Scientist: The surface this binder covers is a largely hydrophobic helix face and a neighbouring proline-containing stretch on the Toprim domain of recombination protein RecR from Anoxybacillus flavithermus.

The target sequence is: SIICVVQDPKDVIAMEKMKEYNGLYHVLHGAISPMEGIGPEDIKIAELLRRLQDETVQEVILATNPNIEGEATAMYISRLLKPTGVKITRIAHGLP

The starting minibinder, 90 residues long, is: MTVNELIALLERARDSGSSDDAEAALDAFEDFLREQGVTDLENVELDPDQPYGAVLYLVNRYLFEQGIEDPVEIANYLIFYLKIFRQLDQ

Here is the predicted structure of the unmutated complex.
Amino acid sequence: SIICVVQDPKDVIAMEKMKEYNGLYHVLHGAISPMEGIGPEDIKIAELLRRLQDETVQEVILATNPNIEGEATAMYISRLLKPTGVKITRIAHGLP
Amino acid sequence: MTVNELIALLERARDSGSSDDAEAALDAFEDFLREQGVTDLENVELDPDQPYGAVLYLVNRYLFEQGIEDPVEIANYLIFYLKIFRQLDQ
Repeated sequence: SIICVVQDPKDVIAMEKMKEYNGLYHVLHGAISPMEGIGPEDIKIAELLRRLQDETVQEVILATNPNIEGEATAMYISRLLKPTGVKITRIAHGLP
Repeated sequence: MTVNELIALLERARDSGSSDDAEAALDAFEDFLREQGVTDLENVELDPDQPYGAVLYLVNRYLFEQGIEDPVEIANYLIFYLKIFRQLDQ
């Protein structure tokens, strides 16, 4: 299966309106933010990791917002998931 | 220098409020990055295999967007990101 990681429920709606993705979502309910004092333990990253351990997930799409907090969150998740060998794709900030 | 030693240096500089100490700690961070193989400090990219280069990228973006120039404040944001990525290496 494929899981698309977003920051909040409205991002799911935005992704659904594009009609280019037809898979599962994981909502973090936040992003890593030094200004707000939000670390990775404050958002649903641990839940994402547990979900990946319980299911056969072939690809994780990181669709956090294209700003500093979203990029930091995507980088953290990318490094966290690297040992699992899952395919990781970024689409939220348009990097090639 | 280890990432733990770098973080301690940045923390001491931040807590002292000394701009000179903070600038010295920032220089140590750049030397640390070069030891990690990050040679083009002006054009760093987000690379999961180079997390400390990613820290520089993220901090630089934050500084530009918020207009931050105070080396003590810069040290504070470096500490935040360094600690986050360090915990993945434990």

How do they meet?

Colleague: Binder helices 3 and 4 lie across the target helix running from Ile68 to Lys82, and helix 4 also reaches target Ile32, Pro34 and Pro40. A binder loop meets target Met75, Arg79 and Lys82. All structures and outcomes here are computed, with no experimental confirmation. Each round makes substitutions in the parent, the best binder so far, and is judged against it.

Scientist: The first round is Leu46→Gln/Tyr57→Asn. Loop residue Leu46 rests against target Glu71 and Met75, while Tyr57 in helix 3 has no consistent contact. Is this an improvement or a regression?

Colleague: A predicted regression. Gln46 only grazes target Met75, Asn57 stays unengaged, and binder Gln87 loses its hydrogen bond to target Tyr76. Less hydrophobic cover for the methionine may be responsible, though the two substitutions cannot be separated.

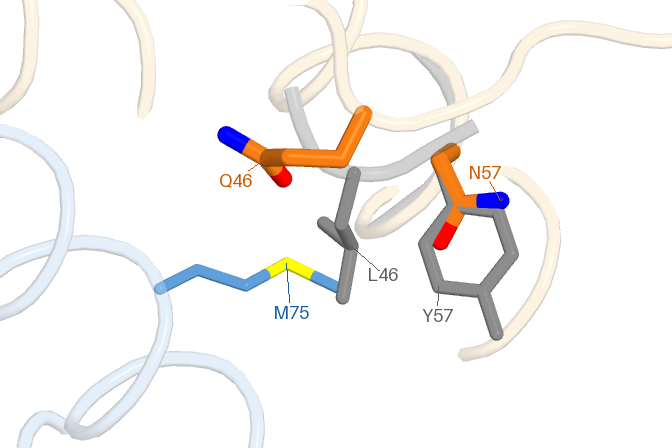
Leu46→Gln/Tyr57→Asn near target Met75, with old side chains gray, new ones orange and target residues blue. Here and below, any dashes link polar atoms that lie close in one sampled model; only those that persist from model to model count as bonds in the text.

Scientist: Ile84 in helix 4 contacts target Pro40 and Tyr76. With Ile84→Val, would binding suffer?

Colleague: No, predicted binding would actually improve. Valine keeps those partners and adds target Ile32. Being a carbon smaller, it may let the helix settle more snugly. Val84 is carried forward.

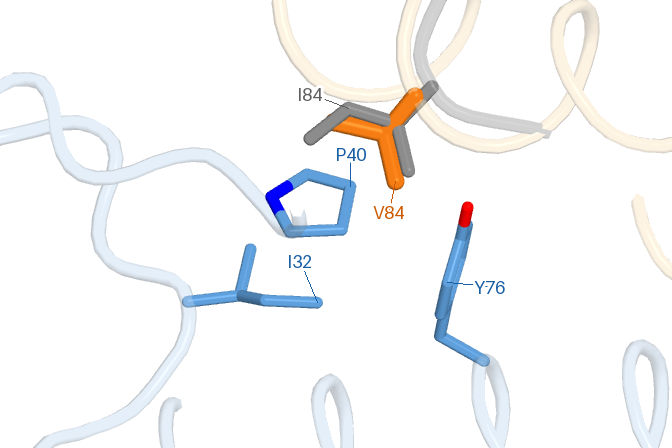
Ile84→Val among target Ile32, Pro40 and Tyr76.

Scientist: Glu65→Gly removes a helix 3 side chain that leans on target Ile68. What is the predicted consequence?

Colleague: None. Glycine loses that contact, and packing shifts elsewhere, with binder Tyr57 and Leu58 reaching target Met75. The gains and losses may cancel. The parent keeps Glu65.

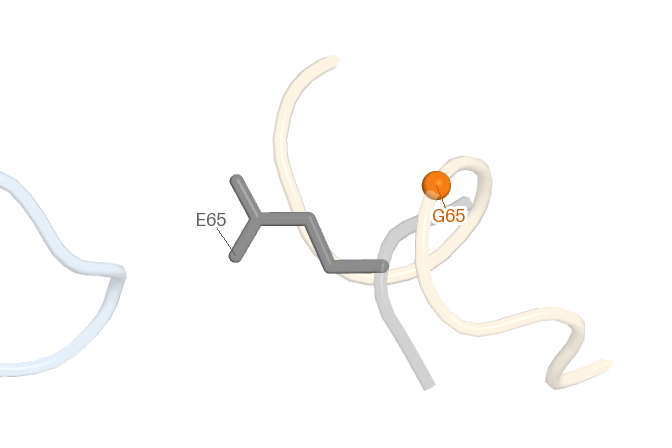
Glu65→Gly, with no target residue close enough to be drawn.

Scientist: Tyr81 in helix 4 lies against target Pro34 and Ala72. Does Tyr81→Ile send binding up, down or leave it flat?

Colleague: Sharply down, in the prediction. Isoleucine retains target Pro34 but misses Ala72, and binder Pro48 loses its backbone hydrogen bond to target Arg79. A short, branched side chain probably cannot bridge the two parts of the site as the ring does.

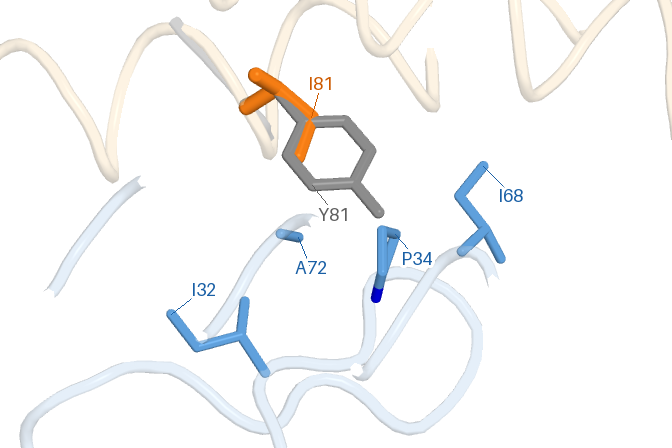
Tyr81→Ile with target Ile32, Pro34, Ile68 and Ala72.

Scientist: Phe80, on the same helix, covers target Ile32, Ser33 and Pro34. Is Phe80→Gly an improvement or a regression?

Colleague: A computed improvement, so Gly80 joins the parent. It merely brushes target Pro34, while binder Leu58 and Tyr81 now reach target Ile68 and binder Arg61 and Tyr62 give up some contacts. Glycine usually destabilizes helices, so the gain suggests that the phenyl ring hinders seating despite the surface it covers.

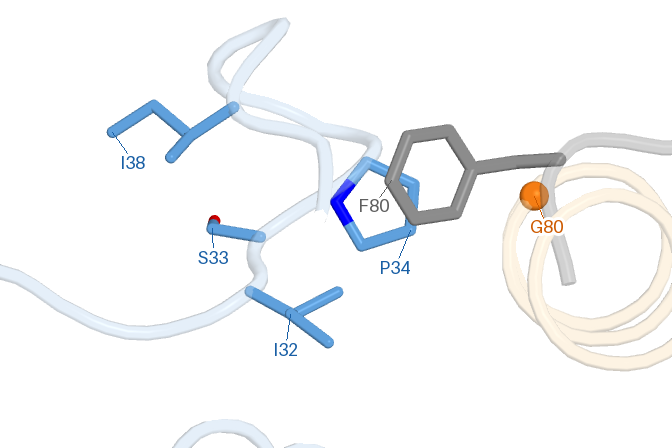
Phe80→Gly beside target Ile32, Ser33, Pro34 and Ile38.

Scientist: Asn76 in helix 4 touches target Met35. Would binding suffer with Asn76→Ala?

Colleague: No, it is expected to hold steady. Alanine touches the same methionine, so the amide seems dispensable. The parent is unchanged.

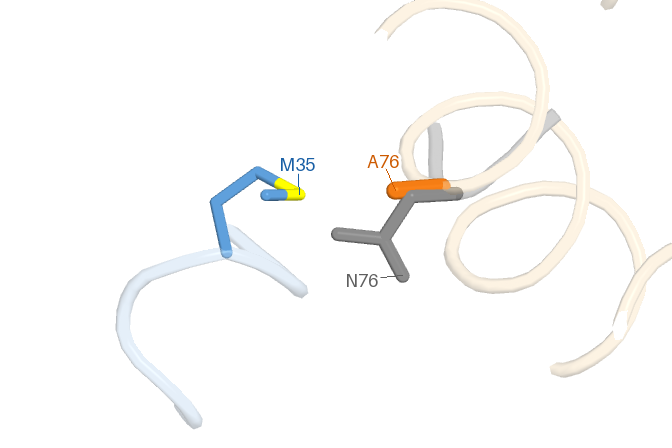
Asn76→Ala next to target Met35.

Scientist: Gln87, near the end of helix 4, sits against target Pro40. What verdict describes the modelled effect of Gln87→Glu?

Colleague: None. Glutamate has no lasting target contact, which suggests that this edge position contributes little. Gln87 stays.

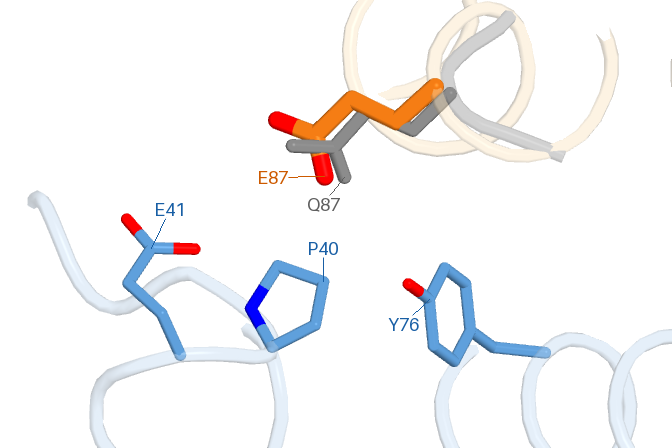
Gln87→Glu near target Pro40, Glu41 and Tyr76.

Scientist: Tyr77 in helix 4 meets target Met35. Up, down or flat for Tyr77→Arg?

Colleague: Predicted binding goes down. Arginine still meets that methionine, so the contacts alone don't explain it. A charged group may be poorly suited to such nonpolar surroundings.

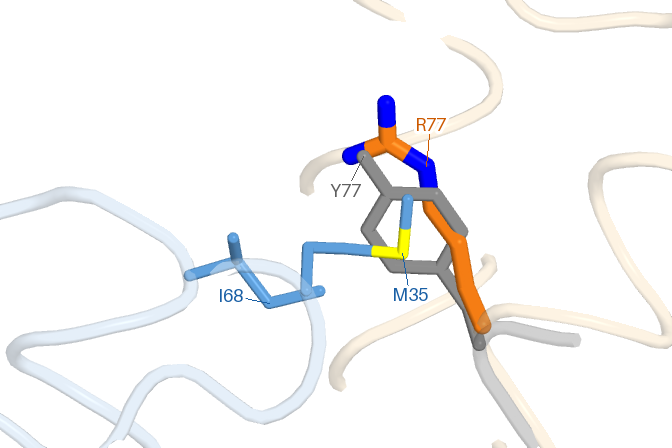
Tyr77→Arg with target Met35 and Ile68.

Scientist: Binder Val84 nestles among target Ile32, Pro40 and Tyr76. Does Val84→Phe improve on the parent or regress?

Colleague: It is a large predicted regression. Phenylalanine keeps the same partners, and binder Tyr62 gains a hydrogen bond to target Glu71. However, binder Phe85 comes off target Tyr76, and binder Leu88 off target Leu80. The ring probably props the helix away, which fits valine also outranking the larger isoleucine here.

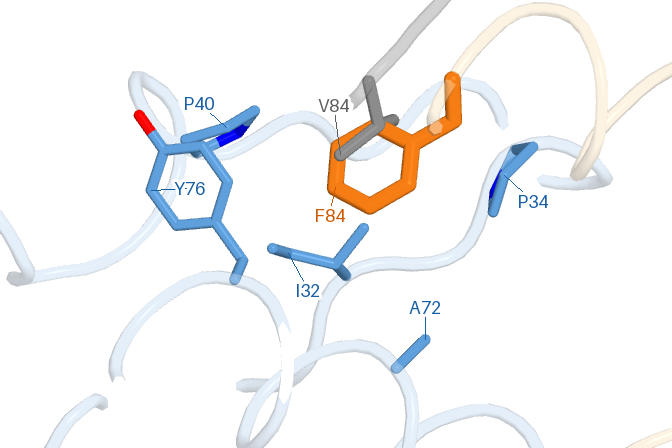
Val84→Phe among target Ile32, Pro34, Pro40, Ala72 and Tyr76.

Scientist: Loop residue Pro48 contacts target Met75 and Ser78 and makes a backbone hydrogen bond to target Arg79. Would Pro48→Leu hurt binding?

Colleague: No, modelled binding holds steady. Leucine only skims target Met75 and Arg79, but binder Tyr57 and Leu58 take up the methionine and binder Phe85 the arginine, perhaps compensating. The parent retains proline.

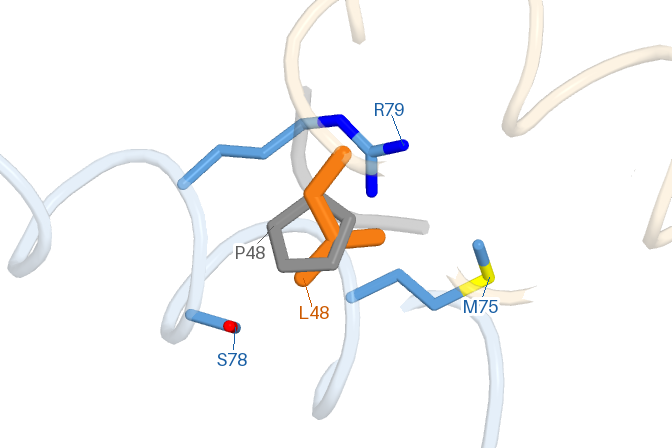
Pro48→Leu beside target Met75, Ser78 and Arg79.

Scientist: Gly80→Leu adds a side chain where the binder just brushes target Pro34. The predicted consequence?

Colleague: None. Leucine lies against target Pro34 and Met35, while binder Tyr81 loses target Ile68 and Ala72, possibly an even trade. The position evidently has room for a flexible side chain, so phenylalanine's drawback may be its rigid bulk. Gly80 remains.

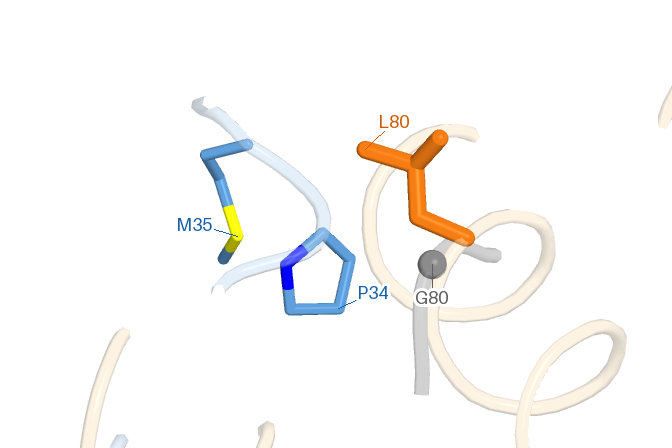
Gly80→Leu with target Pro34 and Met35.

Scientist: Next comes Gln66→Ile/Tyr81→Asn. Gln66 in helix 3 grazes target Ile68, and binder Tyr81 spans target Pro34, Ile68 and Ala72. Improvement or regression?

Colleague: A severe regression is predicted. Ile66 makes no stable contact, and Asn81 hardly reaches target Pro34. Losing the aromatic bridge is a plausible cause, given the result with isoleucine at 81, but either substitution could contribute.

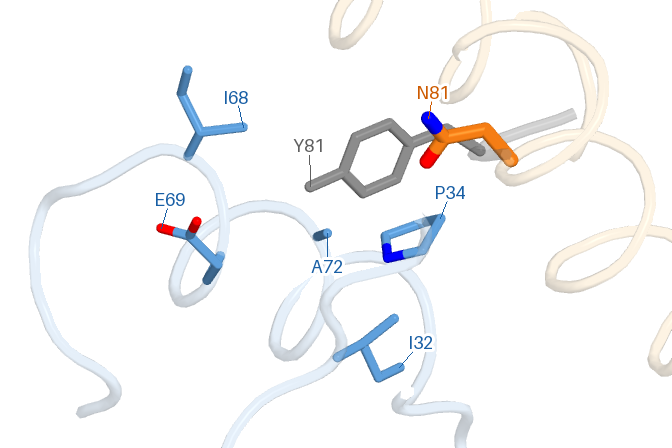
Tyr81→Asn with target Ile32, Pro34, Ile68, Glu69 and Ala72.

Scientist: Would binding suffer if Tyr81→Met alone replaced that ring between target Pro34, Ile68 and Ala72?

Colleague: Yes, computed binding would suffer. Of those partners, methionine keeps only Pro34. Its penalty is milder than isoleucine's in an earlier parent, but hydrophobicity alone seems insufficient without tyrosine's reach and broad face.

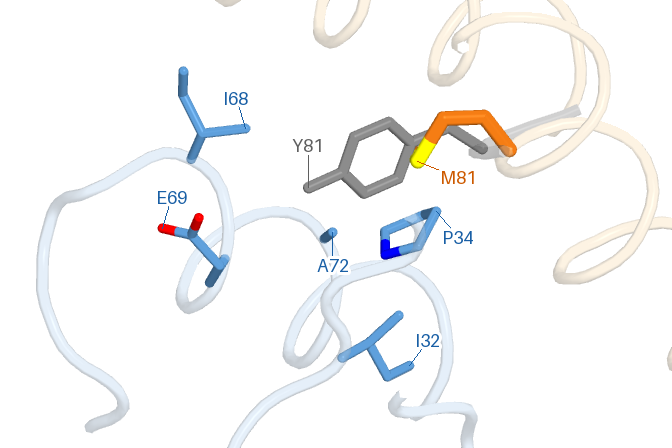
Tyr81→Met with target Ile32, Pro34, Ile68, Glu69 and Ala72.

Scientist: Ala54 in helix 3 sits on target Met75. Give me a verdict on the expected effect of Ala54→Ser.

Colleague: None. Serine preserves the contact, probably because it is nearly as small. The parent keeps alanine.

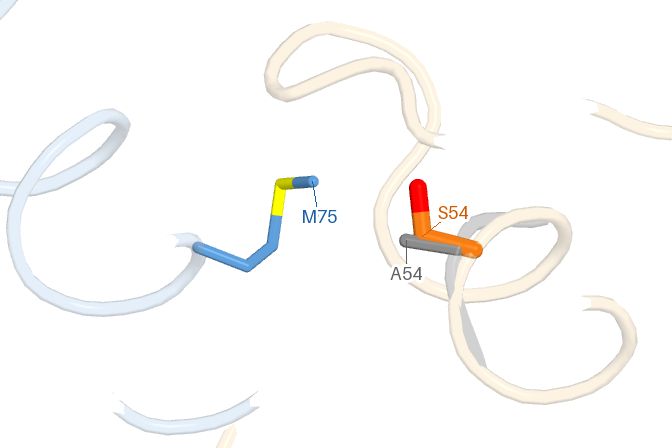
Ala54→Ser next to target Met75.

Scientist: Pro51 in helix 3 rests on target Arg79, and binder Tyr77 on target Met35. What is the prediction for Pro51→Ile/Tyr77→Val?

Colleague: Improvement. Both are carried forward. Val77 keeps target Met35. Ile51 scarcely touches target Arg79, but that arginine now lies against binder Ala54 and hydrogen-bonds to the backbone of binder Asp47 and Gln50 instead of Pro48. Removing proline may let the loop rearrange, or valine may suit the methionine better. Neither substitution can take the credit alone.

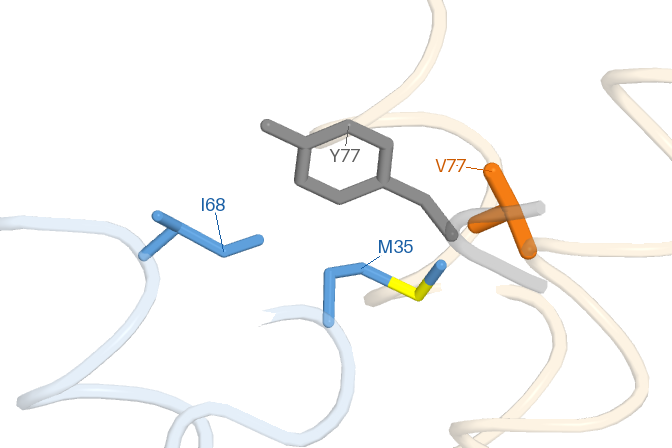
Tyr77→Val with target Met35 and Ile68.

Scientist: Binder Gln87 still contacts target Pro40. Is Gln87→Val up, down or flat?

Colleague: Flat, as modelled. Valine contacts target Tyr76 instead. Together with the glutamate result, that suggests a tolerant position. The parent is unchanged.

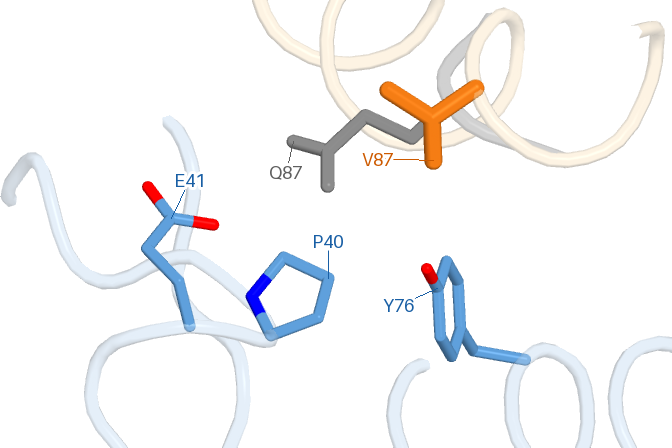
Gln87→Val near target Pro40, Glu41 and Tyr76.

Scientist: Loop residue Val44 makes only glancing contact with target Arg79. Is Val44→Tyr an improvement or a regression?

Colleague: Neither; it is predicted to perform on par. Tyrosine also just grazes the arginine, probably from too far away for its ring to matter. Val44 stays.

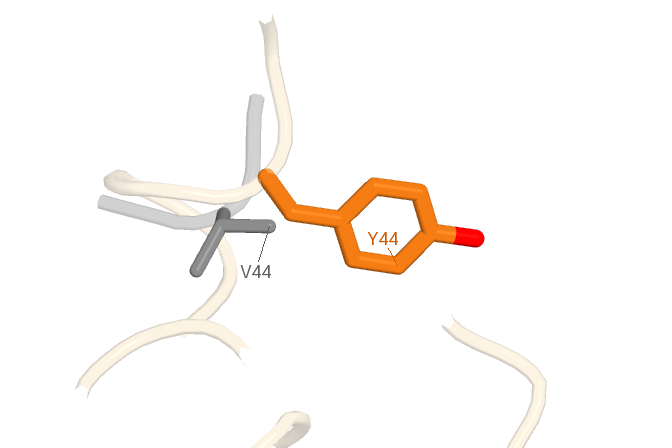
Val44→Tyr, with no target residue near enough to be shown.

Scientist: Val44→Glu/Asp47→Trp changes that same valine and the loop aspartate whose backbone bonds to target Arg79. Would binding suffer?

Colleague: Yes, according to the prediction. Glu44 has no steady partner, and Trp47 lies on target Met75. Target Arg79 loses the backbone bonds from binder positions 47 and 50, returning to binder Pro48. The new packing may not repay that disturbance, though the pair leaves the cause open.

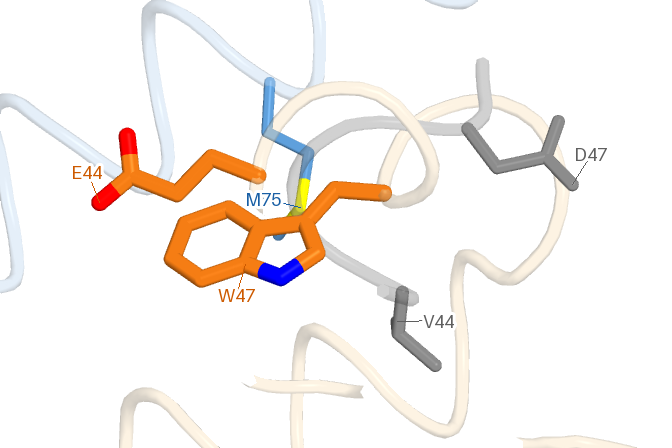
Val44→Glu/Asp47→Trp with target Met75.

Scientist: Leu58 in helix 3 contacts target Ile68, Glu71, Ala72 and Met75, while binder Gln87 touches target Pro40. What is predicted for Leu58→Tyr/Gln87→Tyr?

Colleague: Decline. Tyr58 keeps those partners and hydrogen-bonds to the backbone of target Glu71, while Tyr87 adds target Glu41 and Tyr76. Yet binder Asp47, Gln50 and Ala54 all lose their hold on target Arg79. One or both rings may shift the binder, gaining local contacts at the loop's expense.

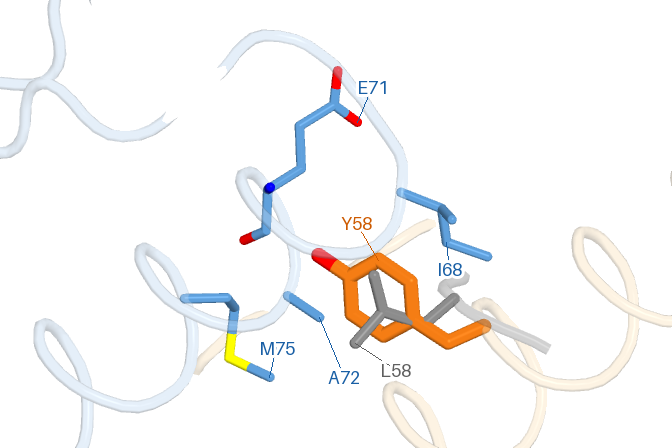
Leu58→Tyr against target Ile68, Glu71, Ala72 and Met75.

Scientist: Which design ranks highest overall?

Colleague: The one carrying Pro51→Ile/Tyr77→Val/Phe80→Gly/Ile84→Val. Its predicted binding is far better than the starting binder's, and its interface is modelled with confidence.

Its sequence is: MTVNELIALLERARDSGSSDDAEAALDAFEDFLREQGVTDLENVELDPDQIYGAVLYLVNRYLFEQGIEDPVEIANVLIGYLKVFRQLDQ

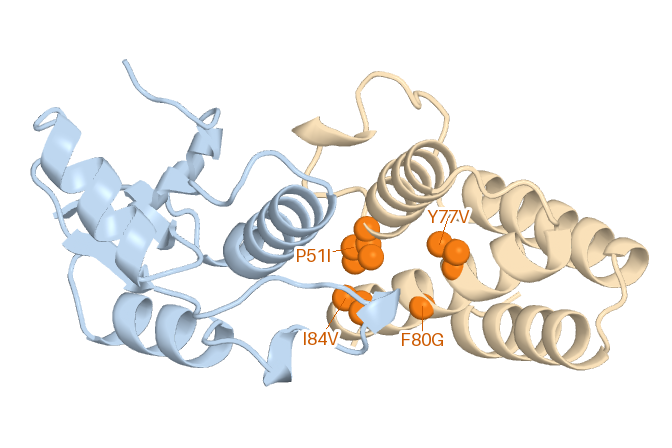
The final complex, with the target pale blue, the binder pale orange and side chains that differ from the start as orange spheres.

Scientist: So what does this target want from a binder?

Colleague: The predictions favor a closely fitted hydrophobic face. The clearest preferences are in helix 4: tyrosine at binder position 81, beside target Pro34, and a compact valine at 84, against target Pro40 and Tyr76. Glycine or leucine is preferred to phenylalanine at 80, and an uncharged side chain suits 77, facing target Met35. Binder Leu58, Phe85 and Leu88 cover the target helix, though no round isolates their contributions.

At the polar edge, the best model offers loop backbone hydrogen bonds to target Arg79 and a salt bridge from binder Asp49 to target Lys82. Nearby, binder position 54 accepts alanine or serine. Binder positions 44, 48, 65, 76 and 87 tolerate the single substitutions tried.

The predictions disfavor replacing binder Tyr81, crowding position 84 or putting arginine at 77. Paired substitutions that loosen the loop's grip on target Met75 or Arg79 also rank lower. Above all, they favor side chains that let the whole binder sit well, since a larger residue can touch more of the target and still lower predicted binding.